The starting design is an antibody Fv that sits with loops from both chains against a helix and neighboring loops of its target, a cysteine methyltransferase from the Terrabacteria group.

The target sequence: MTFDEAVYSYLLTVPKGRVVTYGMIALAIGHPRAARRVGSALHRNPRPGEIPCHRVVNREGRLAPAFAFGGQRVQADLLLSEGVPSSERDGLLFVDLNEYLWRP

The starting design: VH: EVQLVESGGGLVQPGGSLRLSCAASGFTFSSAYMHWVRKAPGKGLEWVARIIIFYGLARYADSVKGRFTISADTSKNTAYLQMNSLRAEDTAVYYCSRSTPSISDSMDYWGQGTLVTVSS VL: DIQMTQSPSSLSASVGDRVTITCRASQDVRSWLAWYQEKPGKAPKLLIYSADKLQSGVPSRFSGSRSGTDFTLTISSLQPEDFATYYCQQSSLLLDTFGQGTKVEIK

Predicted starting complex, target first:
């Protein structure tokens, strides 16, 4: 199983209405210091719309400015469609991790 | 050049159905949000539906929810509005429009409109 | 469930006047607000996006601003071609909502 395949397999277990962080994925797949590498794997997502990359945020709950083709707005729309609102601070969007962080 | 061309409007009886088409060109269709917006006689603009084409995610105004379906065919660069159970208050000029996330879903290009008349 | 309330519903003005149109959102829509111009028999035209950004090809006499949930379209010096109906539109919460429109008429 490649690093990327491990990231995608983990993401497929994250339910609608919850988010995870890059660091949580890195830890769960046995590479606890590889959060940046997780981000790279998400950019290579071979099945957008099926593998829920939109459910991944940073450790502060921040959405990705470079998400997919439309940036954080697209990620925000996808999350909101699952009942996960975001708030704006200094032009960036954040999810409340106290409310929405997935705890498997 | 961005172009949007609506078709399929016409006269229909209450309870009938119509399908509107919006043929798009001059941009990457799969990356767009597409909308239907209507203007009834003597009324203002009313947003009807939007689809985030890449994800197939559709949303509807409450006034049409359950009766109208927005869809897109990326192989034909065409958006559709299937209108069922039509009512007299659905009489309007229907516009398709494009938006993108980079301009906060603002509608920067519009078609010419197609008239739908629902009358006995 | 977001309502956009425009004021005034109509106004009369002369060429050269400064015109201000206000749009109030019933709840926070961030800066995700646009302004459109509509003339009879034509599709609406985007003027302002993201509350205060001027669309390409739109004259600089048009400007937008935001204060909380209150948004303003200003025409600094009204021209003959600016007599039209103006709409605000919000695009938050996966739903789009237009204001009821403001008709700008010649005095």
């Amino acid at each position: 199983m490649t690093f990327d395949e491990a990231v995608y397999s983990y993401l497929l277990t994250v339910p609608k209405g919850r988010v995870v962080t890059y660091g949580m994925i890195a830890l769960a797949i046995g590479h606890p210091r590889a959060a940046r590498r997780v981000g790279s794997a998400l950019h290579r997502n071979p099945r957008p719309g099926e593998i829920p990359c939109h459910r991944v945020v940073n450790r502060e709950g921040r959405l990705a400015p470079a998400f997919a083709f439309g940036g954080q707005r697209v990620q925000a729309d996808l999350l909101l469609s699952e009942g996960v609102p975001s708030s704006e601070r200094d032009g960036l969007l954040f999810v409340d991790l106290n409310e929405y962080l997935w705890r498997p | 050049e961005v172009q949007l061309v609506e078709s399929g409007g016409g006269l229909v009886q209450p309870g009938g159905s119509l399908r509107l088409s919006c043929a798009a060109s001059g941009f990457t269709f799969s990356s767009a949000y597409m909308h239907w917006v209507r203007k009834a006689p003597g009324k203002g603009l009313e947003w009807v539906a939007r689809i985030i084409i890449f994800y197939g995610l559709a949303r509807y105004a409450d006034s049409v929810k359950g009766r109208f379906t927005i869809s897109a065919d990326t192989s034909k660069n065409t958006a559709y509005l299937q209108m069922n159970s039509l009512r007299a208050e659905d009489t309007a000029v229907y516009y398709c429009s494009r938006s993108t996330p980079s301009i906060s879903d603002s509608m920067d290009y519009w078609g010419q409109g197609t008239l739908v008349t629902v009358s006995s | 469930d977001i309502q956009m309330t425009q004021s005034p519903s109509s106004l009369s003005a002369s060429v050269g006047d400064r015109v201000t149109i206000t749009c109030r959102a019933s709840q926070d829509v961030r800066s995700w607000l646009a302004w459109y111009q509509e003339k009879p028999g034509k599709a609406p035209k985007l003027l302002i996006y993201s509350a205060d950004k001027l669309q390409s090809g739109v004259p600089s006499r048009f400007s937008g601003s935001r204060s909380g949930t209150d948004f303003t379209l200003t025409i600094s010096s009204l021209q003959p071609e600016d007599f039209a109906t103006y709409y605000c539109q919000q695009s938050s919460l996966l739903l789009d909502t237009f204001g009821q429109g403001t008709k700008v008429e010649i005095k």

Every structure here, and every gain or loss in binding, is a computational estimate rather than a measurement. Numbering runs sequentially along each chain, not by an antibody scheme. Binder residues are marked heavy or light, and unmarked residues belong to the target.

On the target helix, R73 forms a salt bridge with heavy D105, hydrogen-bonds to the backbones of heavy S104 and light S91, and rests against heavy P101 and light W32. It also lies near the like charge of heavy R50. A turn further along, D77 hydrogen-bonds to heavy Y33. Beside the helix, heavy F54 and Y55 cover a largely nonpolar patch made of P48, G49, F69, V74 and L78. This design is our first incumbent, the best so far, on which variants are built and against which they are judged.

We begin with heavy Y55V, which replaces a CDR-H2 tyrosine lying against G49, V74 and L78. This variant is predicted to bind the target far worse. No reliable pose emerges, so there are no new contacts to inspect, but valine may simply be too short to span the patch.

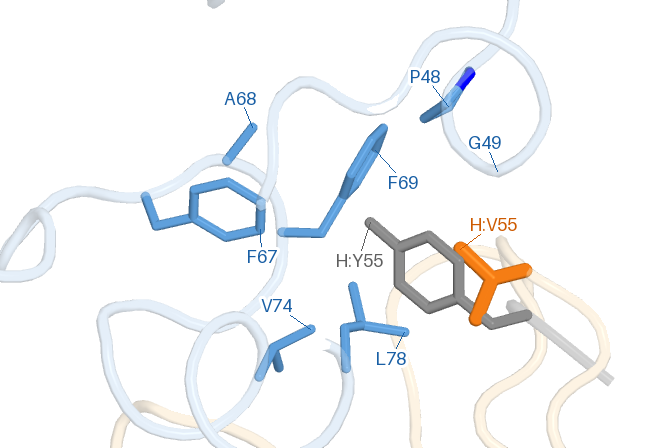
Heavy Y55V near target G49, F69, V74 and L78, with the old side chain in gray, the new one in orange and target residues in blue. These views use one predicted model apiece and draw its polar contacts as dashes; the text counts only contacts that most of the models share.

Heavy Y55G removes the same side chain altogether, while light L94V shortens a CDR-L3 leucine that touches D77, L80 and S81. In predicted binding, the advantage goes to the incumbent by a wide margin. Again the complex cannot be placed with confidence. Both swaps take away nonpolar surface, and either could be responsible.

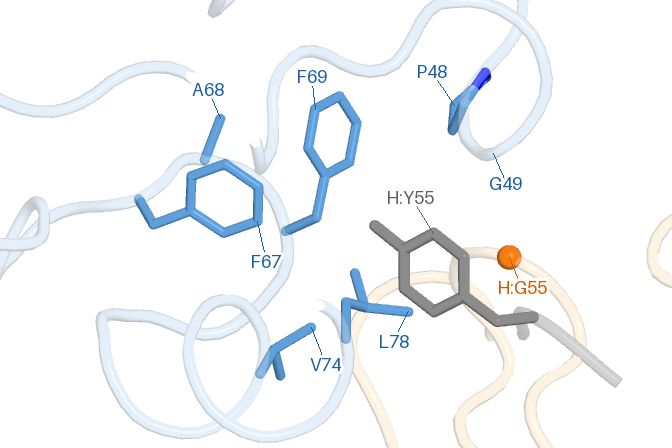
Heavy Y55G with target G49, F69, V74 and L78.

The next variant pairs heavy I52L, at a CDR-H2 residue resting on D77, with heavy D105N, at the CDR-H3 aspartate that bridges to R73. The computed outcome is a large gain in binding, and this becomes the incumbent. Heavy L52 now meets F69, and heavy N105 stays against R73 without the salt bridge. Elsewhere, heavy L57 reaches L78, while light L94 lets go of D77 and S81. Leucine may be better matched to an aromatic ring than isoleucine is to a carboxylate, though the two swaps share the credit.

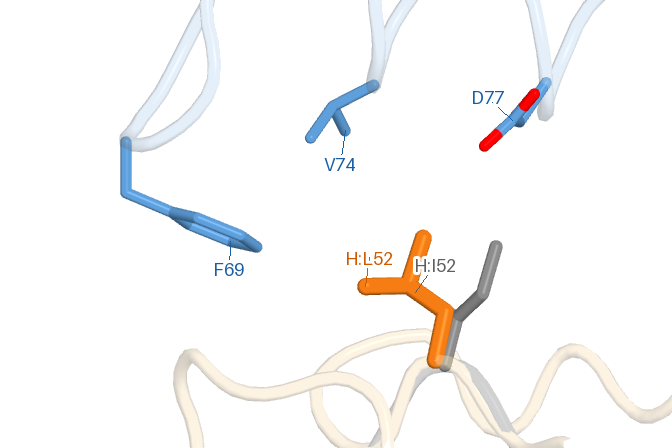
Heavy I52L among target F69, V74 and D77.

Heavy F54R changes the ring that covers P48 and F69, and heavy R59Y changes an arginine that leans on S81. Relative to the incumbent, the pair is expected to bind worse. Heavy R54 only grazes F69, heavy Y59 hardly reaches S81, and heavy S31 and L52 both lose F69. A flexible, charged side chain is probably a poor substitute for a flat ring on this greasy surface.

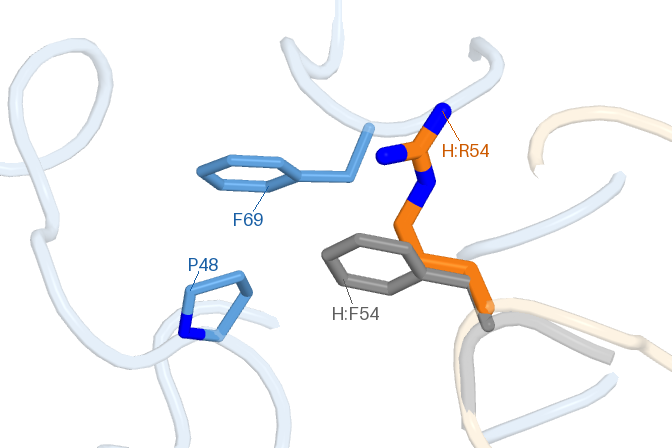
Heavy F54R beside target P48 and F69.

Heavy Y55W puts a larger aromatic in place of the tyrosine, which in the incumbent touches G49, F69, V74 and L78. The variant binds far worse, according to the prediction. Tryptophan adds P48 and F67 but gives up V74, and heavy S31 and L52 come away from F69. Since valine also fares badly, the site seems to need a particular shape, and extra bulk may disturb the neighbors.

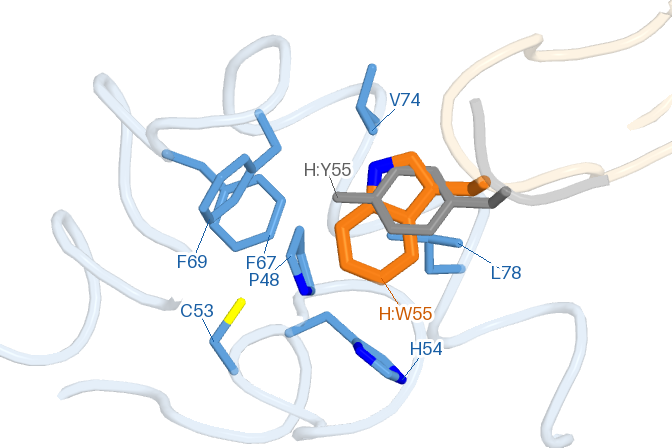
Heavy Y55W with target P48, F67, F69, V74 and L78.

Next come swaps in the first CDR of each chain, heavy S31Y and light R30S. The heavy serine touches F69, while the light arginine hydrogen-bonds to S86 and lies along E88 and target L93. Against the incumbent, modelled binding favors the variant, and both swaps are carried forward. Heavy Y31 keeps the F69 contact, light S30 hydrogen-bonds to E88, and heavy R50 gains a salt bridge to D77. Tyrosine may offer F69 a broader face, but the new polar contacts could matter as much.

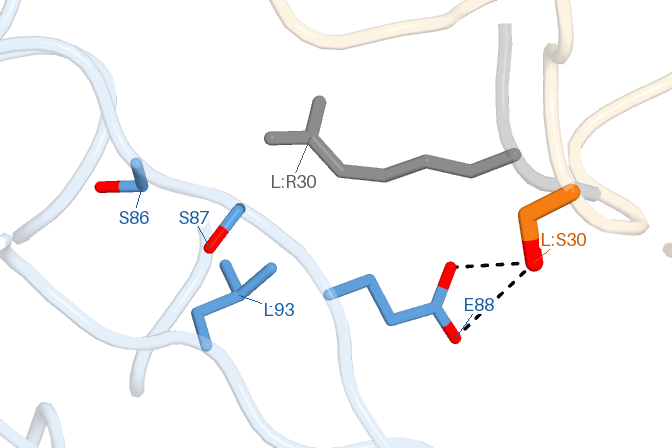
Light R30S near target S86, S87, E88 and L93.

Heavy L52Y introduces a ring where leucine sits against F69. The predicted outcome is a large loss of binding. The binder shifts on the target, the tyrosine only brushes D77 and L78, heavy Y31 loses F69, and heavy F54 loses both P48 and F69. There is probably too little room here for so large a side chain.

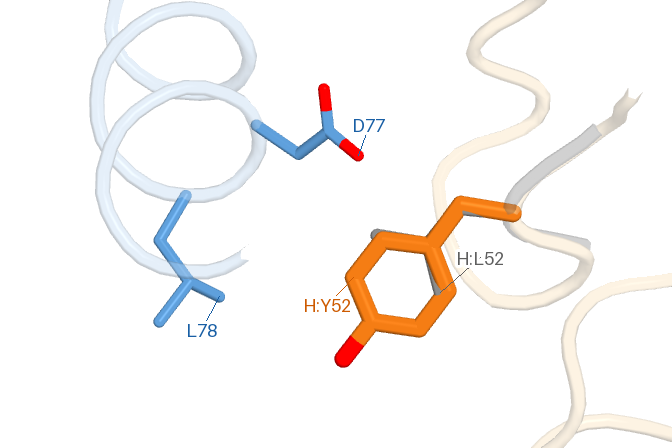
Heavy L52Y by target D77 and L78, with the earlier binder laid onto the variant's pose.

Heavy Y55H tries a smaller, more polar ring at the tyrosine spanning G49, F69, V74 and L78. Compared with the incumbent, it is expected to bind far worse. Histidine holds on to L78 alone, and heavy N105 slips off R73. Aromatic character is apparently not enough without tyrosine's reach.

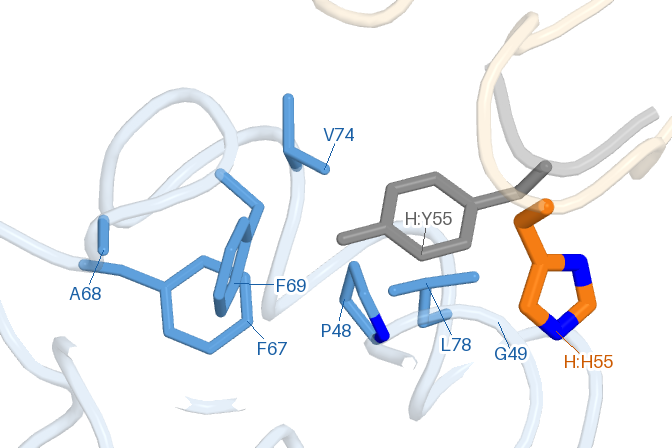
Heavy Y55H facing target G49, F69, V74 and L78.

Heavy Y31V alters the tyrosine on F69, and light S91Q alters the CDR-L3 serine whose backbone bonds to R73. This variant is modelled to bind the target worse. Both contacts survive, but heavy Y33 fits less closely against D77 and heavy N105 leaves R73. Valine may cover F69 less well, or glutamine may crowd the area around R73. The contacts don't settle which.

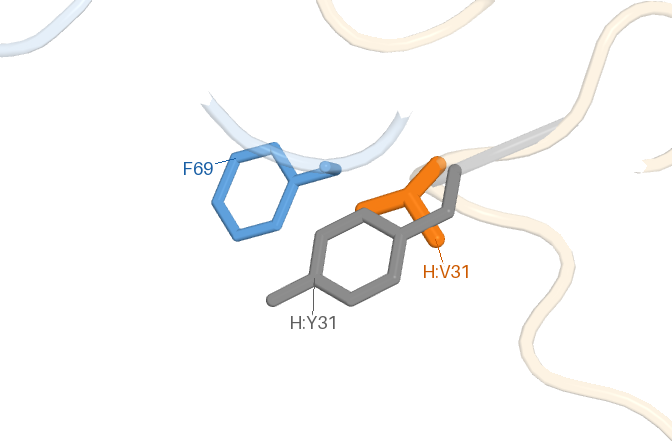
Heavy Y31V next to target F69.

Heavy Y33L replaces the CDR-H1 tyrosine that lies against D77 and hydrogen-bonds to it. Alongside it, light L93M replaces a leucine touching target R73, A76 and L93. On computed binding, the incumbent has a large advantage. The variant has no dependable pose. Leucine's side chain cannot make the hydrogen bond to D77, which is a plausible cause, although the methionine may contribute.

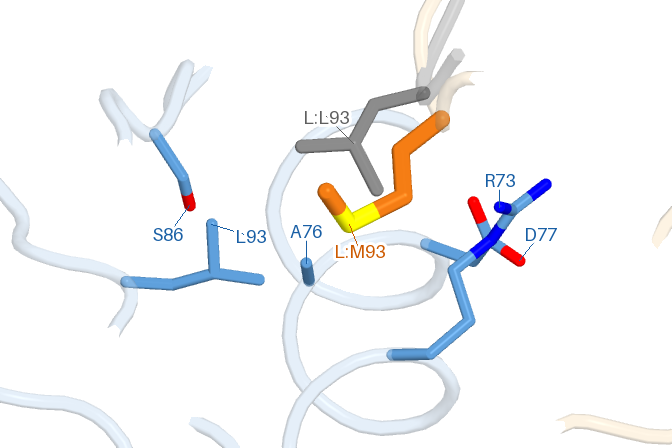
Light L93M near target R73, A76, D77 and L93, with the variant laid onto the earlier design's pose.

Heavy F54D puts an acid where phenylalanine covers P48 and F69, and light L94I rebranches the leucine on L80. The result is a steep drop in predicted binding. Heavy D54 just skims P48, light I94 scarcely meets L80, and heavy Y55 loses F69 and V74. Taken with the earlier arginine, this suggests that neither charge suits heavy position 54, though neither is tested alone.

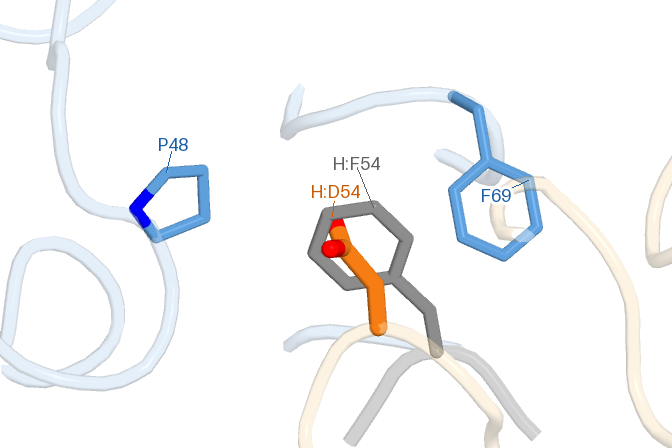
Heavy F54D beside target P48 and F69.

Heavy R50M removes the charge from a CDR-H2 arginine that forms a salt bridge with D77 and also sits close to R73. Relative to the incumbent, it is predicted to bind better, and it takes over. Methionine makes no lasting contact with the target. Light L94 regains D77 and S81, while heavy L57 loses D77 and L78. The likely explanation is that holding a positive charge beside R73 costs more than the salt bridge returns.

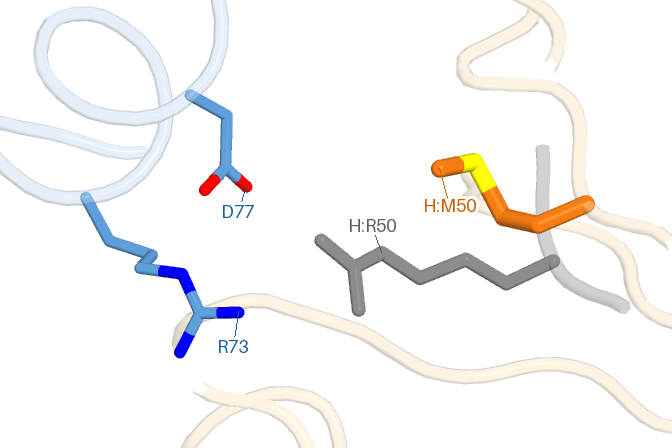
Heavy R50M with target R73 and D77.

Heavy Y31S returns the tyrosine on F69 to serine, while heavy L57E makes an acid of the CDR-H2 leucine on S81. This variant is computed to bind far worse. Heavy S31 still touches F69 and heavy E57 even adds a hydrogen bond to S81, but heavy L52 loses F69 and light L94 loses S81. The new bond may not repay the cost of drawing a carboxylate out of water near D77, and losing the ring may hurt too.

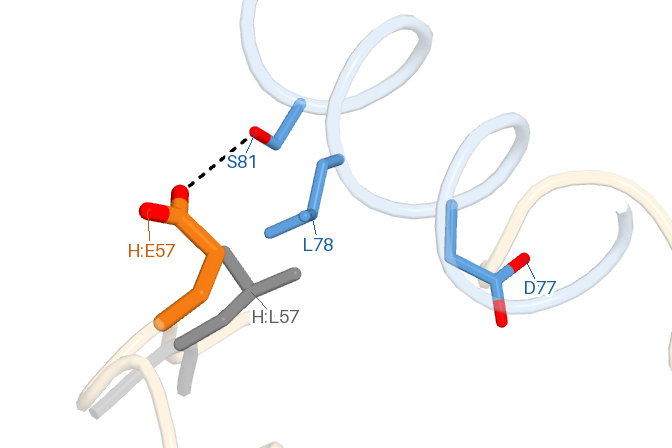
Heavy L57E near target D77, L78 and S81.

Heavy Y55A trims the tyrosine on G49, F69, V74 and L78 to a methyl group, and light L94V shortens the leucine on D77, L80 and S81. In modelled binding, the comparison goes strongly to the incumbent. Heavy A55 is left with a faint touch on L78, and light V94 with one on L80. Heavy Y33 and F54 pick up V74, but apparently cannot make up for the missing surface.

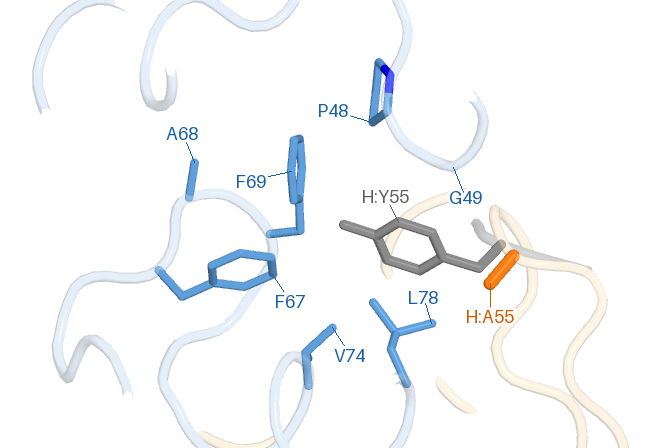
Heavy Y55A with target G49, F69, V74 and L78.

Heavy Y31L and heavy Y55N exchange two tyrosines that meet F69, the latter also touching G49, V74 and L78. The expected outcome is a large loss of binding. No trustworthy pose is available to explain it, but a small polar residue at heavy position 55 would plausibly leave the patch uncovered.

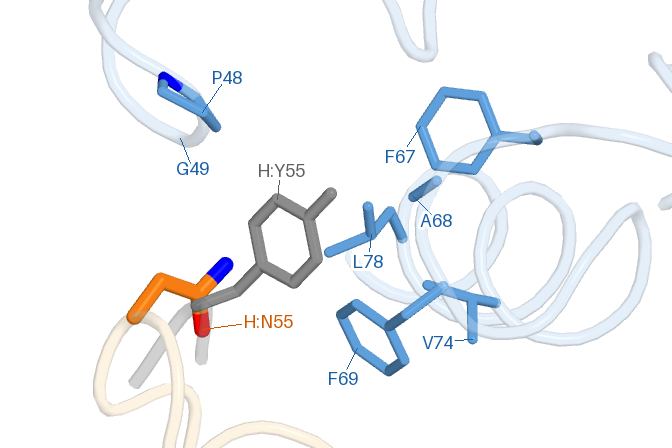
Heavy Y55N near target G49, F69, V74 and L78, with the variant laid onto the earlier design's pose.

The best design overall is the incumbent that emerges from heavy R50M. It carries heavy S31Y, R50M, I52L and D105N together with light R30S. Its interface is modelled with confidence, and it is predicted to bind far better than the starting design.

The final sequence: VH: EVQLVESGGGLVQPGGSLRLSCAASGFTFSYAYMHWVRKAPGKGLEWVAMILIFYGLARYADSVKGRFTISADTSKNTAYLQMNSLRAEDTAVYYCSRSTPSISNSMDYWGQGTLVTVSS VL: DIQMTQSPSSLSASVGDRVTITCRASQDVSSWLAWYQEKPGKAPKLLIYSADKLQSGVPSRFSGSRSGTDFTLTISSLQPEDFATYYCQQSSLLLDTFGQGTKVEIK

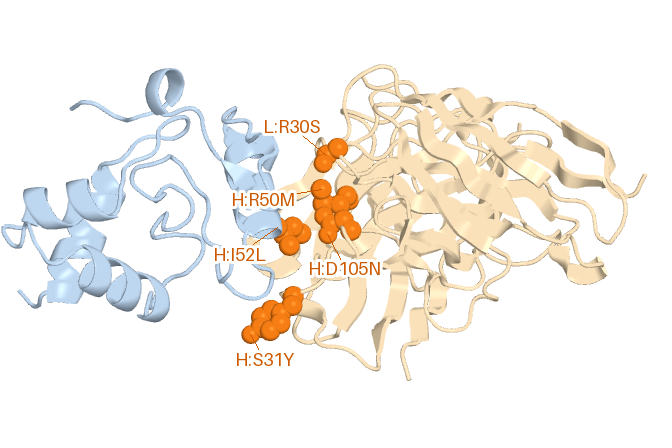
The whole final complex, with the target in pale blue, the binder in pale orange and the side chains that differ from the start as orange spheres.

So what does this target want? On the nonpolar patch, the predictions favor tyrosine at heavy 55, reaching across G49, F69, V74 and L78. Valine, histidine and tryptophan each fall far short on their own. Around F69, they favor phenylalanine at heavy 54, leucine at heavy 52 and tyrosine at heavy 31, though that evidence comes mostly from paired swaps.

Along the helix, the favored design meets R73 and D77 with neutral partners. Heavy Y33 and N105 hydrogen-bond to D77, while heavy P101, heavy N105, light W32 and the backbone of light S91 surround R73. Heavy 50 does better as an uncharged methionine, even with no steady contact of its own. Leucines at heavy 57 and light 94 cover the helix near L80 and S81, and a small polar serine at light 30 bonds to E88.

The predictions argue against shrinking or enlarging heavy 55, putting a bulky ring at heavy 52, or keeping a positive charge next to R73. More tentatively, they discourage a charge at heavy 54, an acid at heavy 57 and giving up the hydrogen bond from heavy 33.